# A nanobody against an SRPBCC family protein, step by step

The target is an SRPBCC family protein from Actinomycetes: MAVAYASAVIGAEPDEVWELARDFGGLPGWHPAIATSEIEGGGAPSVGAVRRLTTPDGGVIRERLVALDDAQRSYTYDIIESPFAVRSYRATIHLLPITATGGTFAEWYAHFDADAADEPDLRRNFERGVFATGLAALGTRLAG

The starting binder is a nanobody (VHH) of 112 residues: EVQLVESGGGLVQAGGSLRLSCVASGITISKKVLAWYRQPPGNERDWVATIAKDFTFYADSVKGRFTVSRDNAKNTLYLQMNSLEPEDTATYYCWDFLRNIWGQGTLVTVSS

Predicted structure:
């Protein structure tokens, strides 16, 4: 079981960040690697919902919301379908207040199962392409 | 077949400038997540810069000196490198996020 992790400081209050991040169907609104998102079957995104994401070049990623905790400002999801060579993938976005500044410490991480030969490239892809890119874009959007 | 081909590397004195190019074929680069990495001699590849839609992000070591951009008409990603330092000596690679595809690299050597 491999781990991918990224974190960032966001210059906005935790509830502001969480309002964007908690919207499971709203990822394209802030994550620049994602072109579209639809909740399968329609309706409001709740635990058990599946988001069908597309990338600008036609990739498809389907993810299931496993847990959402508004008090802790975290949610957890699984990959059901993706172009990534994983057997399993479970990720969490978690926000913590930085009391000294009023800002937010955001972390995004995954536990995934894959062939050992694929782990370094997959870790880089998740950490840099998904997590770090998304957190940086979220911070930029909320700063201004 | 998808390919990324870097060019524009060479020998430059400290304080100088270079512009690297990454020409893509088999894919259209508009709106894609693309990045520049560099591999110093004897070291692992280090992230340099990312462009995603209209957003650009930089490693702290290159902020203010390097600028990433793309020209959709030429299907080309650029890295403008100014105020070069000997520590910038590396082979520079462009990288396609979703496909996990690397170019062959272009060597930049910065002499003191």
């Amino acid at each position: 079981m491999a781990v991918a992790y990224a974190s960032a400081v966001i210059g906005a209050e935790p509830d502001e960040v969480w309002e964007l991040a908690r919207d499971f169907g709203g990822l394209p609104g802030w994550h620049p690697a994602i072109a579209t998102s639809e909740i399968e079957g329609g309706g409001a995104p709740s635990v058990g919902a599946v988001r069908r994401l597309t990338t600008p070049d036609g990739g498809v990623i389907r993810e299931r919301l496993v847990a959402l905790d508004d008090a802790q400002r975290s949610y957890t999801y699984d990959i059901i379908e993706s172009p990534f060579a994983v057997r399993s993938y479970r990720a969490t976005i978690h926000l913590l207040p930085i009391t000294a500044t009023g800002g937010t410490f955001a972390e995004w991480y995954a536990h995934f199962d894959a062939d050992a030969a694929d782990e370094p490239d997959l870790r880089r892809n998740f950490e840099r392409g998904v997590f770090a890119t998304g957190l940086a874009a979220l911070g930029t959007r909320l700063a201004g | 077949e998808v390919q990324l081909v870097e060019s524009g590397g060479g020998l430059v004195q400290a304080g100088g400038s270079l512009r690297l190019s990454c020409v893509a074929s088999g894919i259209t680069i508009s709106k894609k997540v693309l990045a520049w990495y560099r591999q110093p001699p004897g070291n692992e590849r280090d992230w340099v810069a990312t462009i995603a839609k209209d957003f650009t992000f930089y490693a702290d070591s290159v902020k203010g000196r390097f600028t990433v951009s793309r020209d959709n008409a030429k299907n080309t990603l650029y890295l403008q490198m100014n105020s070069l330092e000997p520590e910038d000596t590396a082979t520079y690679y462009c990288w396609d996020f979703l496909r996990n595809i690397w170019g062959q690299g272009t060597l930049v050597t910065v002499s003191s």

Residues are numbered sequentially along each chain, without an antibody numbering scheme. The site on the target has a helical side, running from Asp121 to Thr140, and a loop side that includes Pro32 to Ile34, Pro56, Asp57 and Phe84.

Of the nanobody's three binding loops, CDR1 initially faces target Ala33, Pro56 and Asp57, while CDR2 spans target Pro32 and the surface from Thr133 to Thr140. CDR3 reaches both sides of the site, and framework aromatics rest against target Arg124 and Arg128.

All structures and binding effects here are computed with a model, and none is measured. Each step makes several replacements in the best design so far, called the parent.

## The aromatic contacts and their polar neighbours

Step 1 changes binder Lys31 to Glu, Phe57 to Trp and Phe97 to Leu. Relative to the parent, these replacements seem in the model to strongly disfavor complex formation. In the parent, Lys31 touches target Pro56, Phe57 covers target Thr133, Ala136 and Ala137, and Phe97 lies against target Asn125, Gly129 and Val130. The variant cannot be placed reliably, so its contacts offer no explanation, and the parent stays.

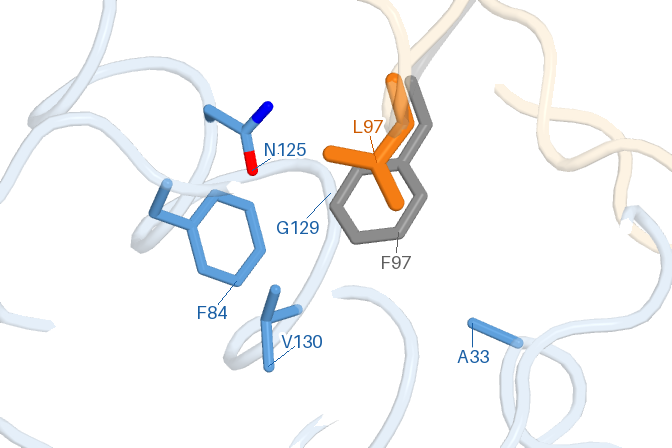
Binder Phe97 to Leu, with the old side chain gray, the new one orange, and target residues including Asn125, Gly129 and Val130 blue. These views use one predicted model apiece and draw its polar contacts as dashes; the text goes by what most predictions agree on, which may be fewer bonds.

Step 2 changes binder Phe55 to Gln and Asn100 to Lys. For this variant, predicted affinity falls sharply relative to the parent. Phe55 normally rests on target Thr140, and Asn100 hydrogen-bonds to target Asp121. A lysine near that aspartate looks attractive on paper, but no dependable structure emerges to show a salt bridge. Neither replacement is kept.

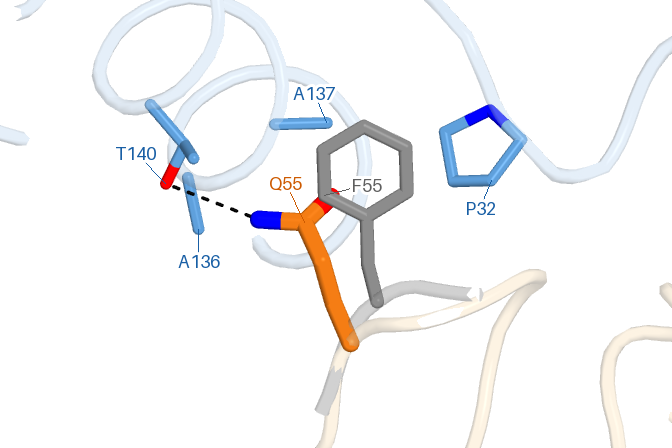
Binder Phe55 to Gln, shown with target Pro32, Ala136, Ala137 and Thr140.

## The target loops around Pro32 and Pro56

Step 3 changes binder Ala52 to Val, Lys53 to Arg and Leu98 to Met. Set against the parent, the variant is inferior in predicted binding. Val52 keeps the contact with target Pro32, and Met98, like leucine, touches target Thr55 and Pro83. Where Lys53 leans on target Pro32, Arg53 hydrogen-bonds to the target backbone at Pro32 and Ile34. These reasonable contacts do not explain the decline, and the variant is dropped.

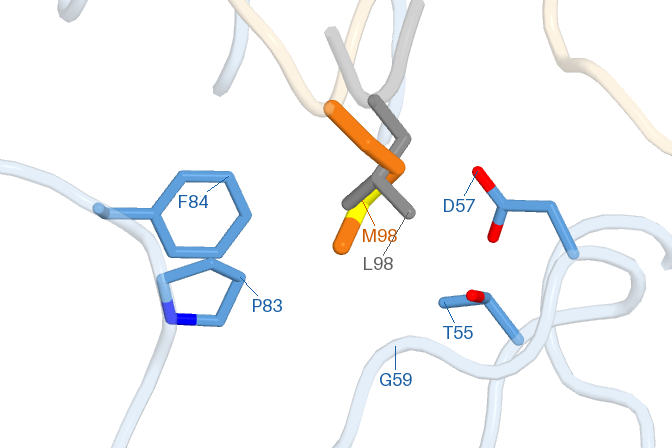
Binder Leu98 to Met, shown with target Thr55, Pro83 and Phe84.

Step 4 changes binder Lys31 to Trp, Lys53 to His and Trp95 to Val. Compared with the parent, this produces much looser modelled binding. The parent's two lysines touch target Pro56 and Pro32, respectively, and Trp95 lies against target Asn125. Rigid rings may fit poorly where flexible chains sit, and valine offers less surface than tryptophan, but without a trustworthy pose these remain guesses. The parent stands.

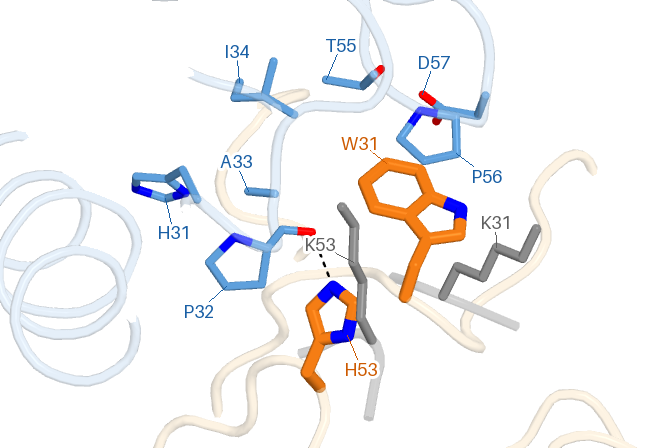
Binder Lys53 to His and Lys31 to Trp, shown with target Pro32, Pro56 and Asp57.

Step 5 changes only binder Ala52 to Val and Lys53 to Arg. Per the model, the pair probably impairs recognition of the target. Val52 reaches target Ala33 as well as Pro32, and Arg53 adds a hydrogen bond to that proline's backbone, but binder Phe55 loses its contact with target Thr140. The pair is therefore unfavorable even without the methionine of step 3, and the starting design remains the parent.

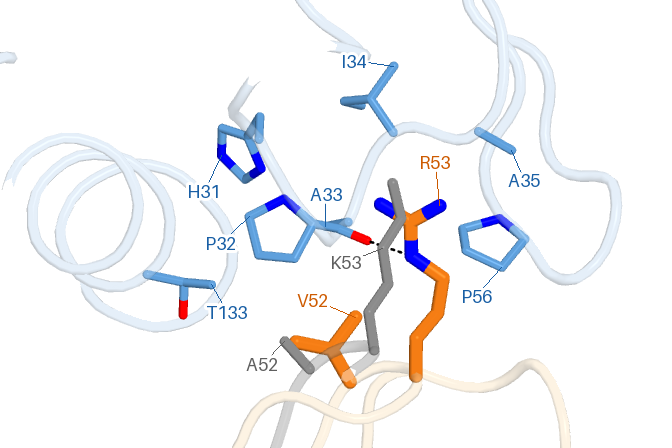
Binder Lys53 to Arg and Ala52 to Val, shown with target Pro32, Ala33 and Ile34.

Step 6 changes binder Lys32 to Asn, Lys53 to Met and Phe55 to Met. Relative to the parent, the set is predicted to heavily disfavor complex formation. Neutral asparagine cannot reproduce the salt bridge from Lys32 to target Asp57, and the side chains touching target Pro32 and Thr140 change too. With the geometry uncertain, no single replacement can be blamed, and all are discarded.

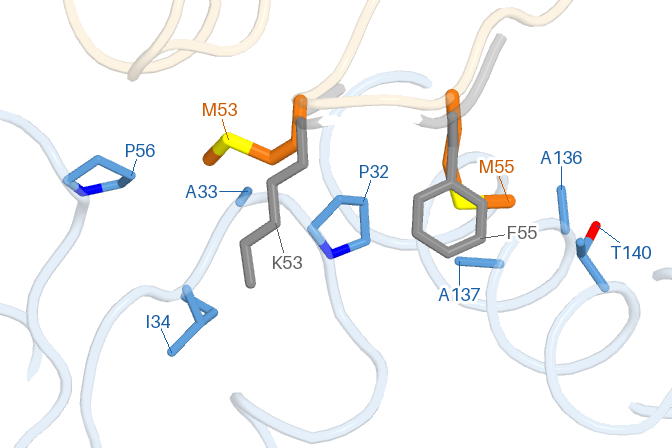
Binder Phe55 to Met and Lys53 to Met, shown with target Pro32, Pro56 and Thr140.

## CDR2 and the helical surface around Ala136

Step 7 changes binder Phe57 to Lys, Leu98 to His and Asn100 to His. Computed affinity drops far below that of the parent, which is retained. Lysine puts a charge where a ring covers target Thr133, Ala136 and Ala137. The histidines replace a contact with target Thr55 and Pro83 and a hydrogen bond to target Asp121. Any of these could matter, since the model settles on no clear arrangement.

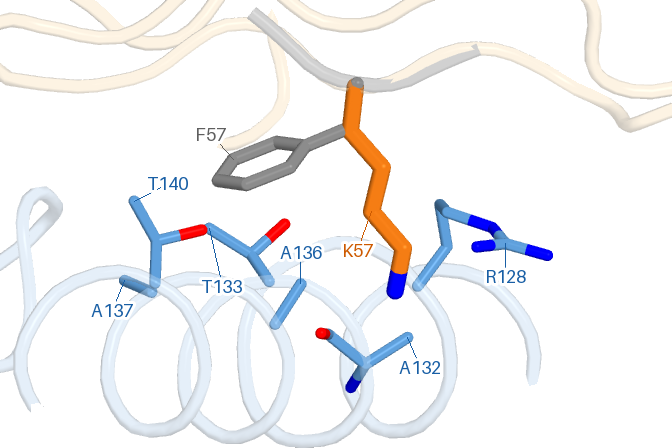
Binder Phe57 to Lys, laid onto the parent's pose, with target Arg128, Thr133, Ala136 and Ala137.

Step 8 changes binder Ala52 to Val, Lys53 to Arg and Phe57 to Asp. Set against the parent, this variant shows far superior predicted binding, and it becomes the new parent. Val52 touches target Pro32 and Ala33, while Arg53 hydrogen-bonds to the backbone of target Pro32 and leans on Pro56. Binder Asp57 only grazes target Ala136. Binder Phe55 leaves target Thr140 for Thr133 and Ala136, and binder Lys31 gains contact with the target's own Asp57.

The only difference from step 5 is Phe57 to Asp, so that replacement earns the credit in this background. One plausible reading is that removing the ring at 57 lets Phe55 take over its patch of helix, seating CDR2 better.

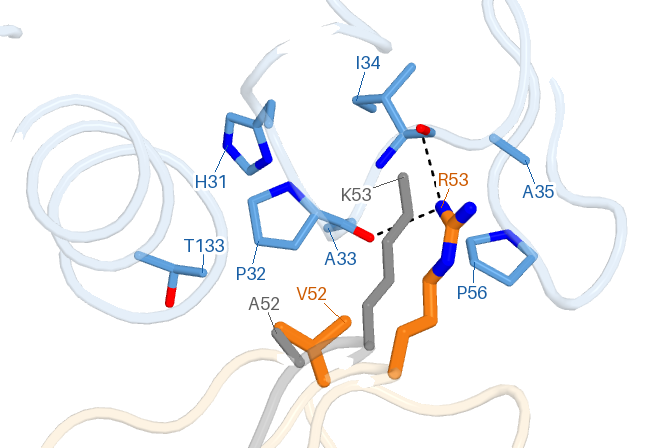
Binder Lys53 to Arg and Ala52 to Val, shown with target Pro32, Ala33 and Pro56.

Step 9 changes binder Val52 to His, Asp57 to Ala and Asn100 to Asp. Compared with the new parent, these are expected to give much looser binding, and none is carried forward. No reliable complex is available to inspect. Histidine may crowd target Pro32 and Ala33, where valine fits, and Asp100 may repel target Asp121. The effect of alanine at the lightly contacting position 57 cannot be separated from these.

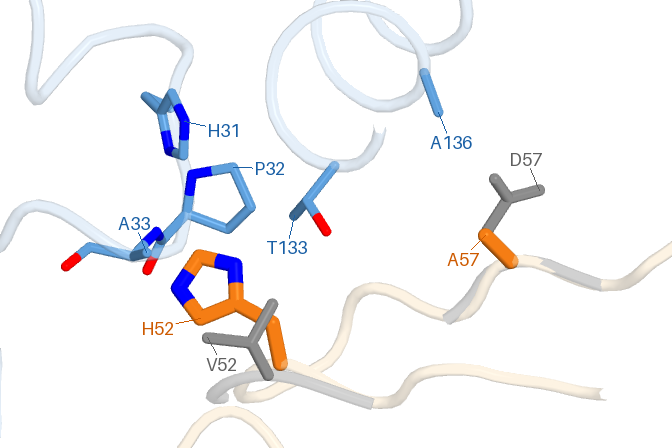
Binder Val52 to His and Asp57 to Ala, laid onto the parent's pose, with target Pro32, Ala33 and Ala136.

## Where the target's loops and helices meet

Step 10 changes binder Phe97 to Leu and Leu98 to Phe. Per the model, the swap probably enhances recognition of the target, and the variant becomes the parent. Leu97 keeps the backbone hydrogen bond to target Asn125 and rests on Arg128, giving up the old ring's packing against target Phe84, Asn125, Gly129 and Val130. Phe98 takes over that surface and also reaches target Ala33 and Thr55, whereas the preceding Leu98 touches only Phe84.

Elsewhere, binder Lys31 gains a backbone-to-backbone hydrogen bond with target Asp57, binder Arg99 recovers its salt bridge to that residue, and binder Trp95 reaches target Asp121. A ring at 98 seems better placed to bridge the two sides of the site, although the gain belongs to the pair.

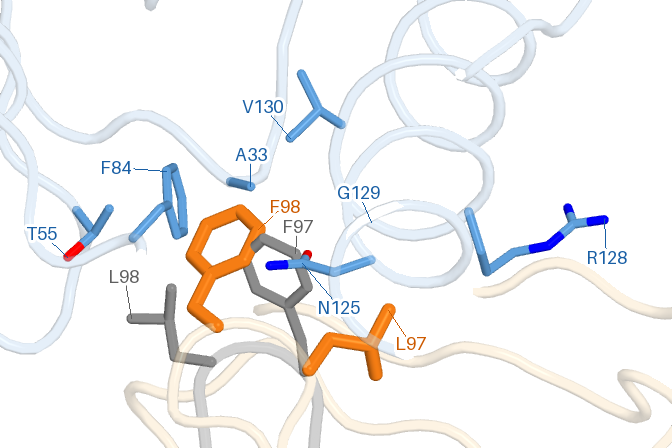
Binder Leu98 to Phe and Phe97 to Leu, shown with target Ala33, Phe84, Asn125, Arg128 and Val130.

Step 11 changes binder Val52 to Ile and Arg53 to Ile. Relative to the parent, they appear in the model to greatly disfavor complex formation, and both are dropped. Ile52 keeps valine's contacts, but Ile53 merely brushes target Pro56, and its side chain cannot supply arginine's hydrogen bonds to the target backbone at Pro32 and Ile34. That loss may unsettle the wider interface: binder Lys31 and Trp102 lose their hydrogen bonds to target Asp57 and Asp121, respectively, and binder Phe98 leaves target Thr55.

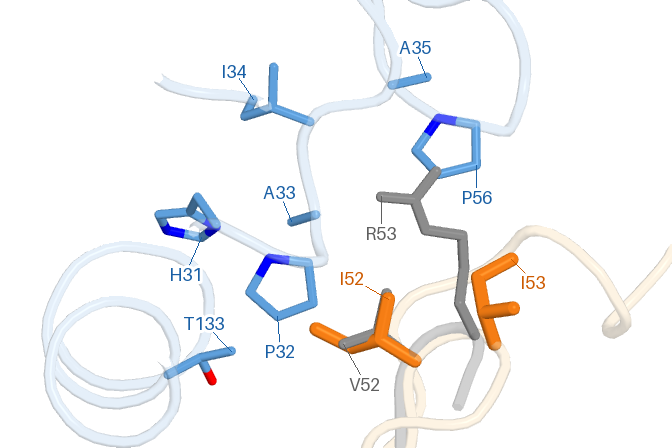
Binder Val52 to Ile and Arg53 to Ile, shown with target Pro32, Ala33, Ile34 and Pro56.

Step 12 changes binder Phe55 to Val and Leu97 to Tyr. Predicted affinity falls steeply relative to the parent, which stays in place. By now Phe55 spans target Pro32, Thr133, Ala136 and Ala137, a surface that valine is probably too short to cover. Tyrosine also adds bulk beside target Arg128. The variant's pose is too uncertain to distinguish these effects.

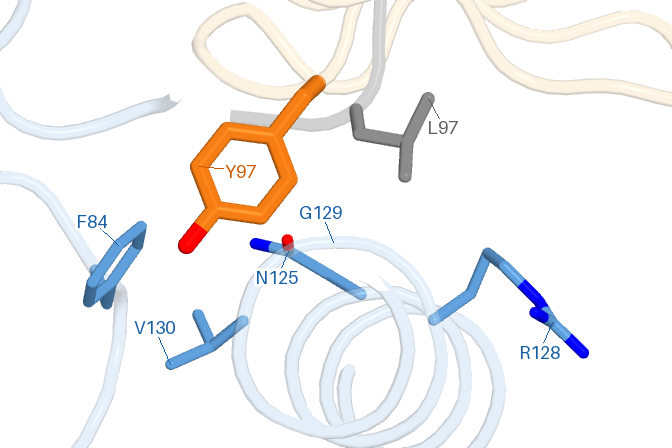
Binder Leu97 to Tyr, laid onto the parent's pose, with target Asn125, Arg128 and Gly129.

Step 13 changes binder Arg53 to Phe and Phe55 to Leu. Set against the parent, the variant is far inferior in computed binding and is set aside. It has no well-defined placement, but chemistry suggests possible costs. Phenylalanine's side chain cannot donate hydrogen bonds to target Pro32 and Ile34, and leucine lacks a broad ring to lay across target Pro32 and the helix.

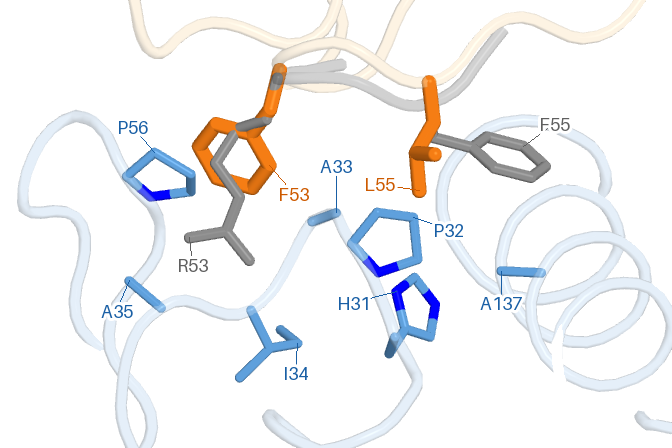
Binder Arg53 to Phe and Phe55 to Leu, laid onto the parent's pose, with target Pro32, Ile34, Pro56 and Ala137.

## The target surface around Asn125 and Arg128

Step 14 changes binder Leu97 to Tyr and Phe98 to Arg. Compared with the parent, the pair produces much looser predicted binding and is not kept. Tyr97 touches target Asn125, Arg128 and Gly129 but lacks the backbone hydrogen bond. Arg98 abandons the ring's broad contact, touching target Pro83 and forming a salt bridge with target Asp57. Binder Lys31 and Arg99 lose their bonds to that aspartate, and binder Val33 leaves target Ala33. The new salt bridge seems to come at the expense of existing interactions.

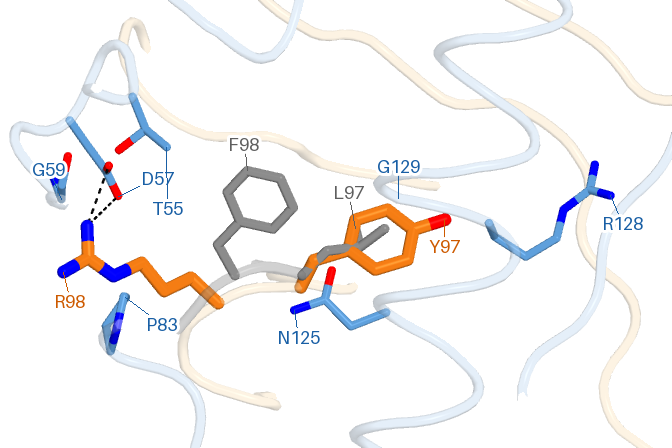
Binder Phe98 to Arg and Leu97 to Tyr, shown with target Asp57, Pro83, Asn125 and Arg128.

Step 15 changes binder Asp57 to Tyr and Leu97 to Phe. Per the model, this probably impairs recognition severely, so the parent remains. Locally, both look good. Tyr57 hydrogen-bonds to target Arg128 and Thr133 and covers Thr133 and Ala136, while Phe97 keeps leucine's contacts and adds target Gly129. However, binder Phe55 loses target Thr133, binder Trp95 loses target Asp121, and binder Lys31 loses its backbone bond to target Asp57. This fits the idea that a ring at 57 competes with Phe55, though Phe97 may contribute.

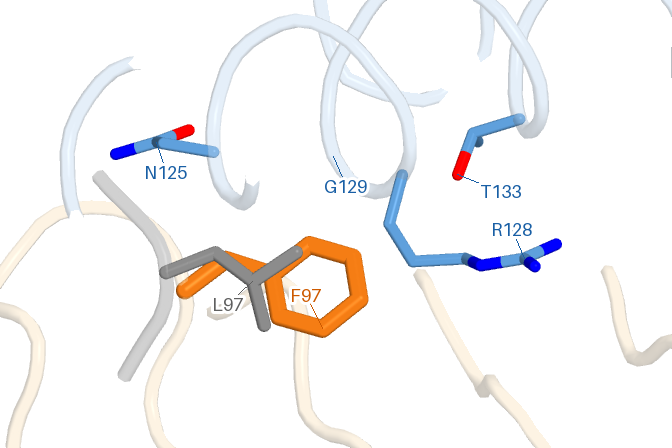
Binder Leu97 to Phe, shown with target Asn125, Arg128, Gly129 and Thr133.

Step 16 changes binder Asp57 to Asn and Leu97 to Lys. Relative to the parent, these replacements are predicted to strongly disfavor complex formation, and neither is adopted. In the parent, binder Asp57 grazes target Arg128 and Leu97 rests against it. Removing a negative charge and adding a positive one near that arginine could be unfavorable, but there is no credible pose to support the inference.

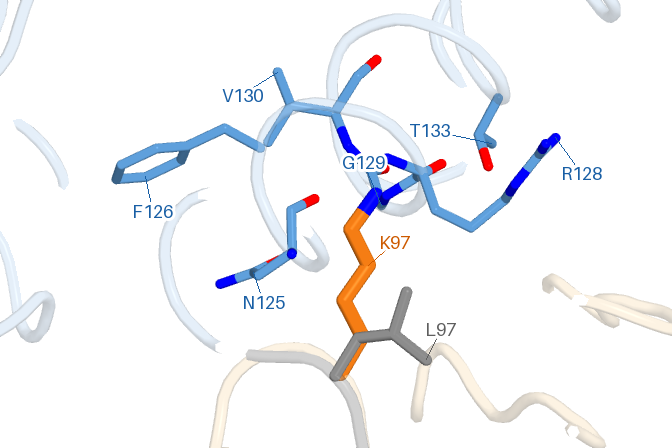
Binder Leu97 to Lys, laid onto the parent's pose, with target Asn125, Arg128 and Gly129.

## The interface as a whole

The best design overall comes from step 10 and carries Ala52 to Val, Lys53 to Arg, Phe57 to Asp, Phe97 to Leu and Leu98 to Phe. Its predicted binding is far better than that of the starting design, and its interface is modelled with confidence.

Its sequence is: EVQLVESGGGLVQAGGSLRLSCVASGITISKKVLAWYRQPPGNERDWVATIVRDFTDYADSVKGRFTVSRDNAKNTLYLQMNSLEPEDTATYYCWDLFRNIWGQGTLVTVSS

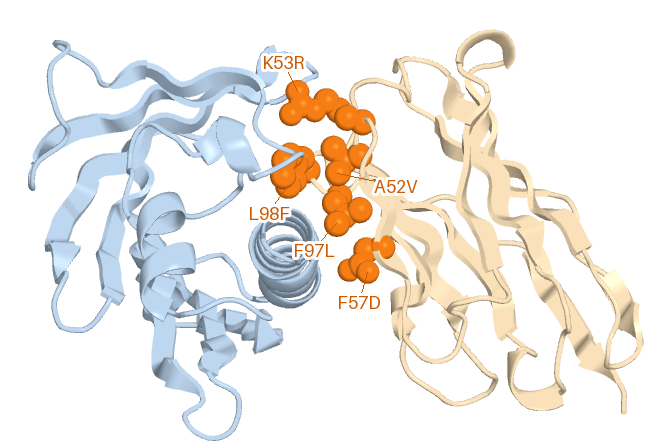
The whole final complex, with the target pale blue, the binder pale orange and the side chains that differ from the start as orange spheres.

The predictions favor aromatic rings that bridge the target's loops and helices: binder Phe98 across target Ala33, Thr55, Phe84 and the surface around Gly129, and binder Phe55 between target Pro32 and the surface around Ala136. Beside these rings they favor smaller neighbours, leucine at binder position 97 and aspartate at 57. Alongside that aspartate, the favored design meets the target's Pro32 loop with a compact valine at 52 and a hydrogen-bonding arginine at 53.

It also keeps binder Lys31, Lys32 and Arg99 around target Asp57, and binder Asn100 and Trp102 as hydrogen-bond partners for target Asp121. Binder Tyr37, Trp47 and Trp95 supply aromatic surface along target Arg124 and Arg128.

Because the replacements come in groups, the cautions are tentative. The predictions argue against a second ring at binder position 57, a smaller side chain at 55, a nonpolar one at 53, positive charge at 97 or 98, and any new contact that costs the existing bonds to target Asp57 and Asp121.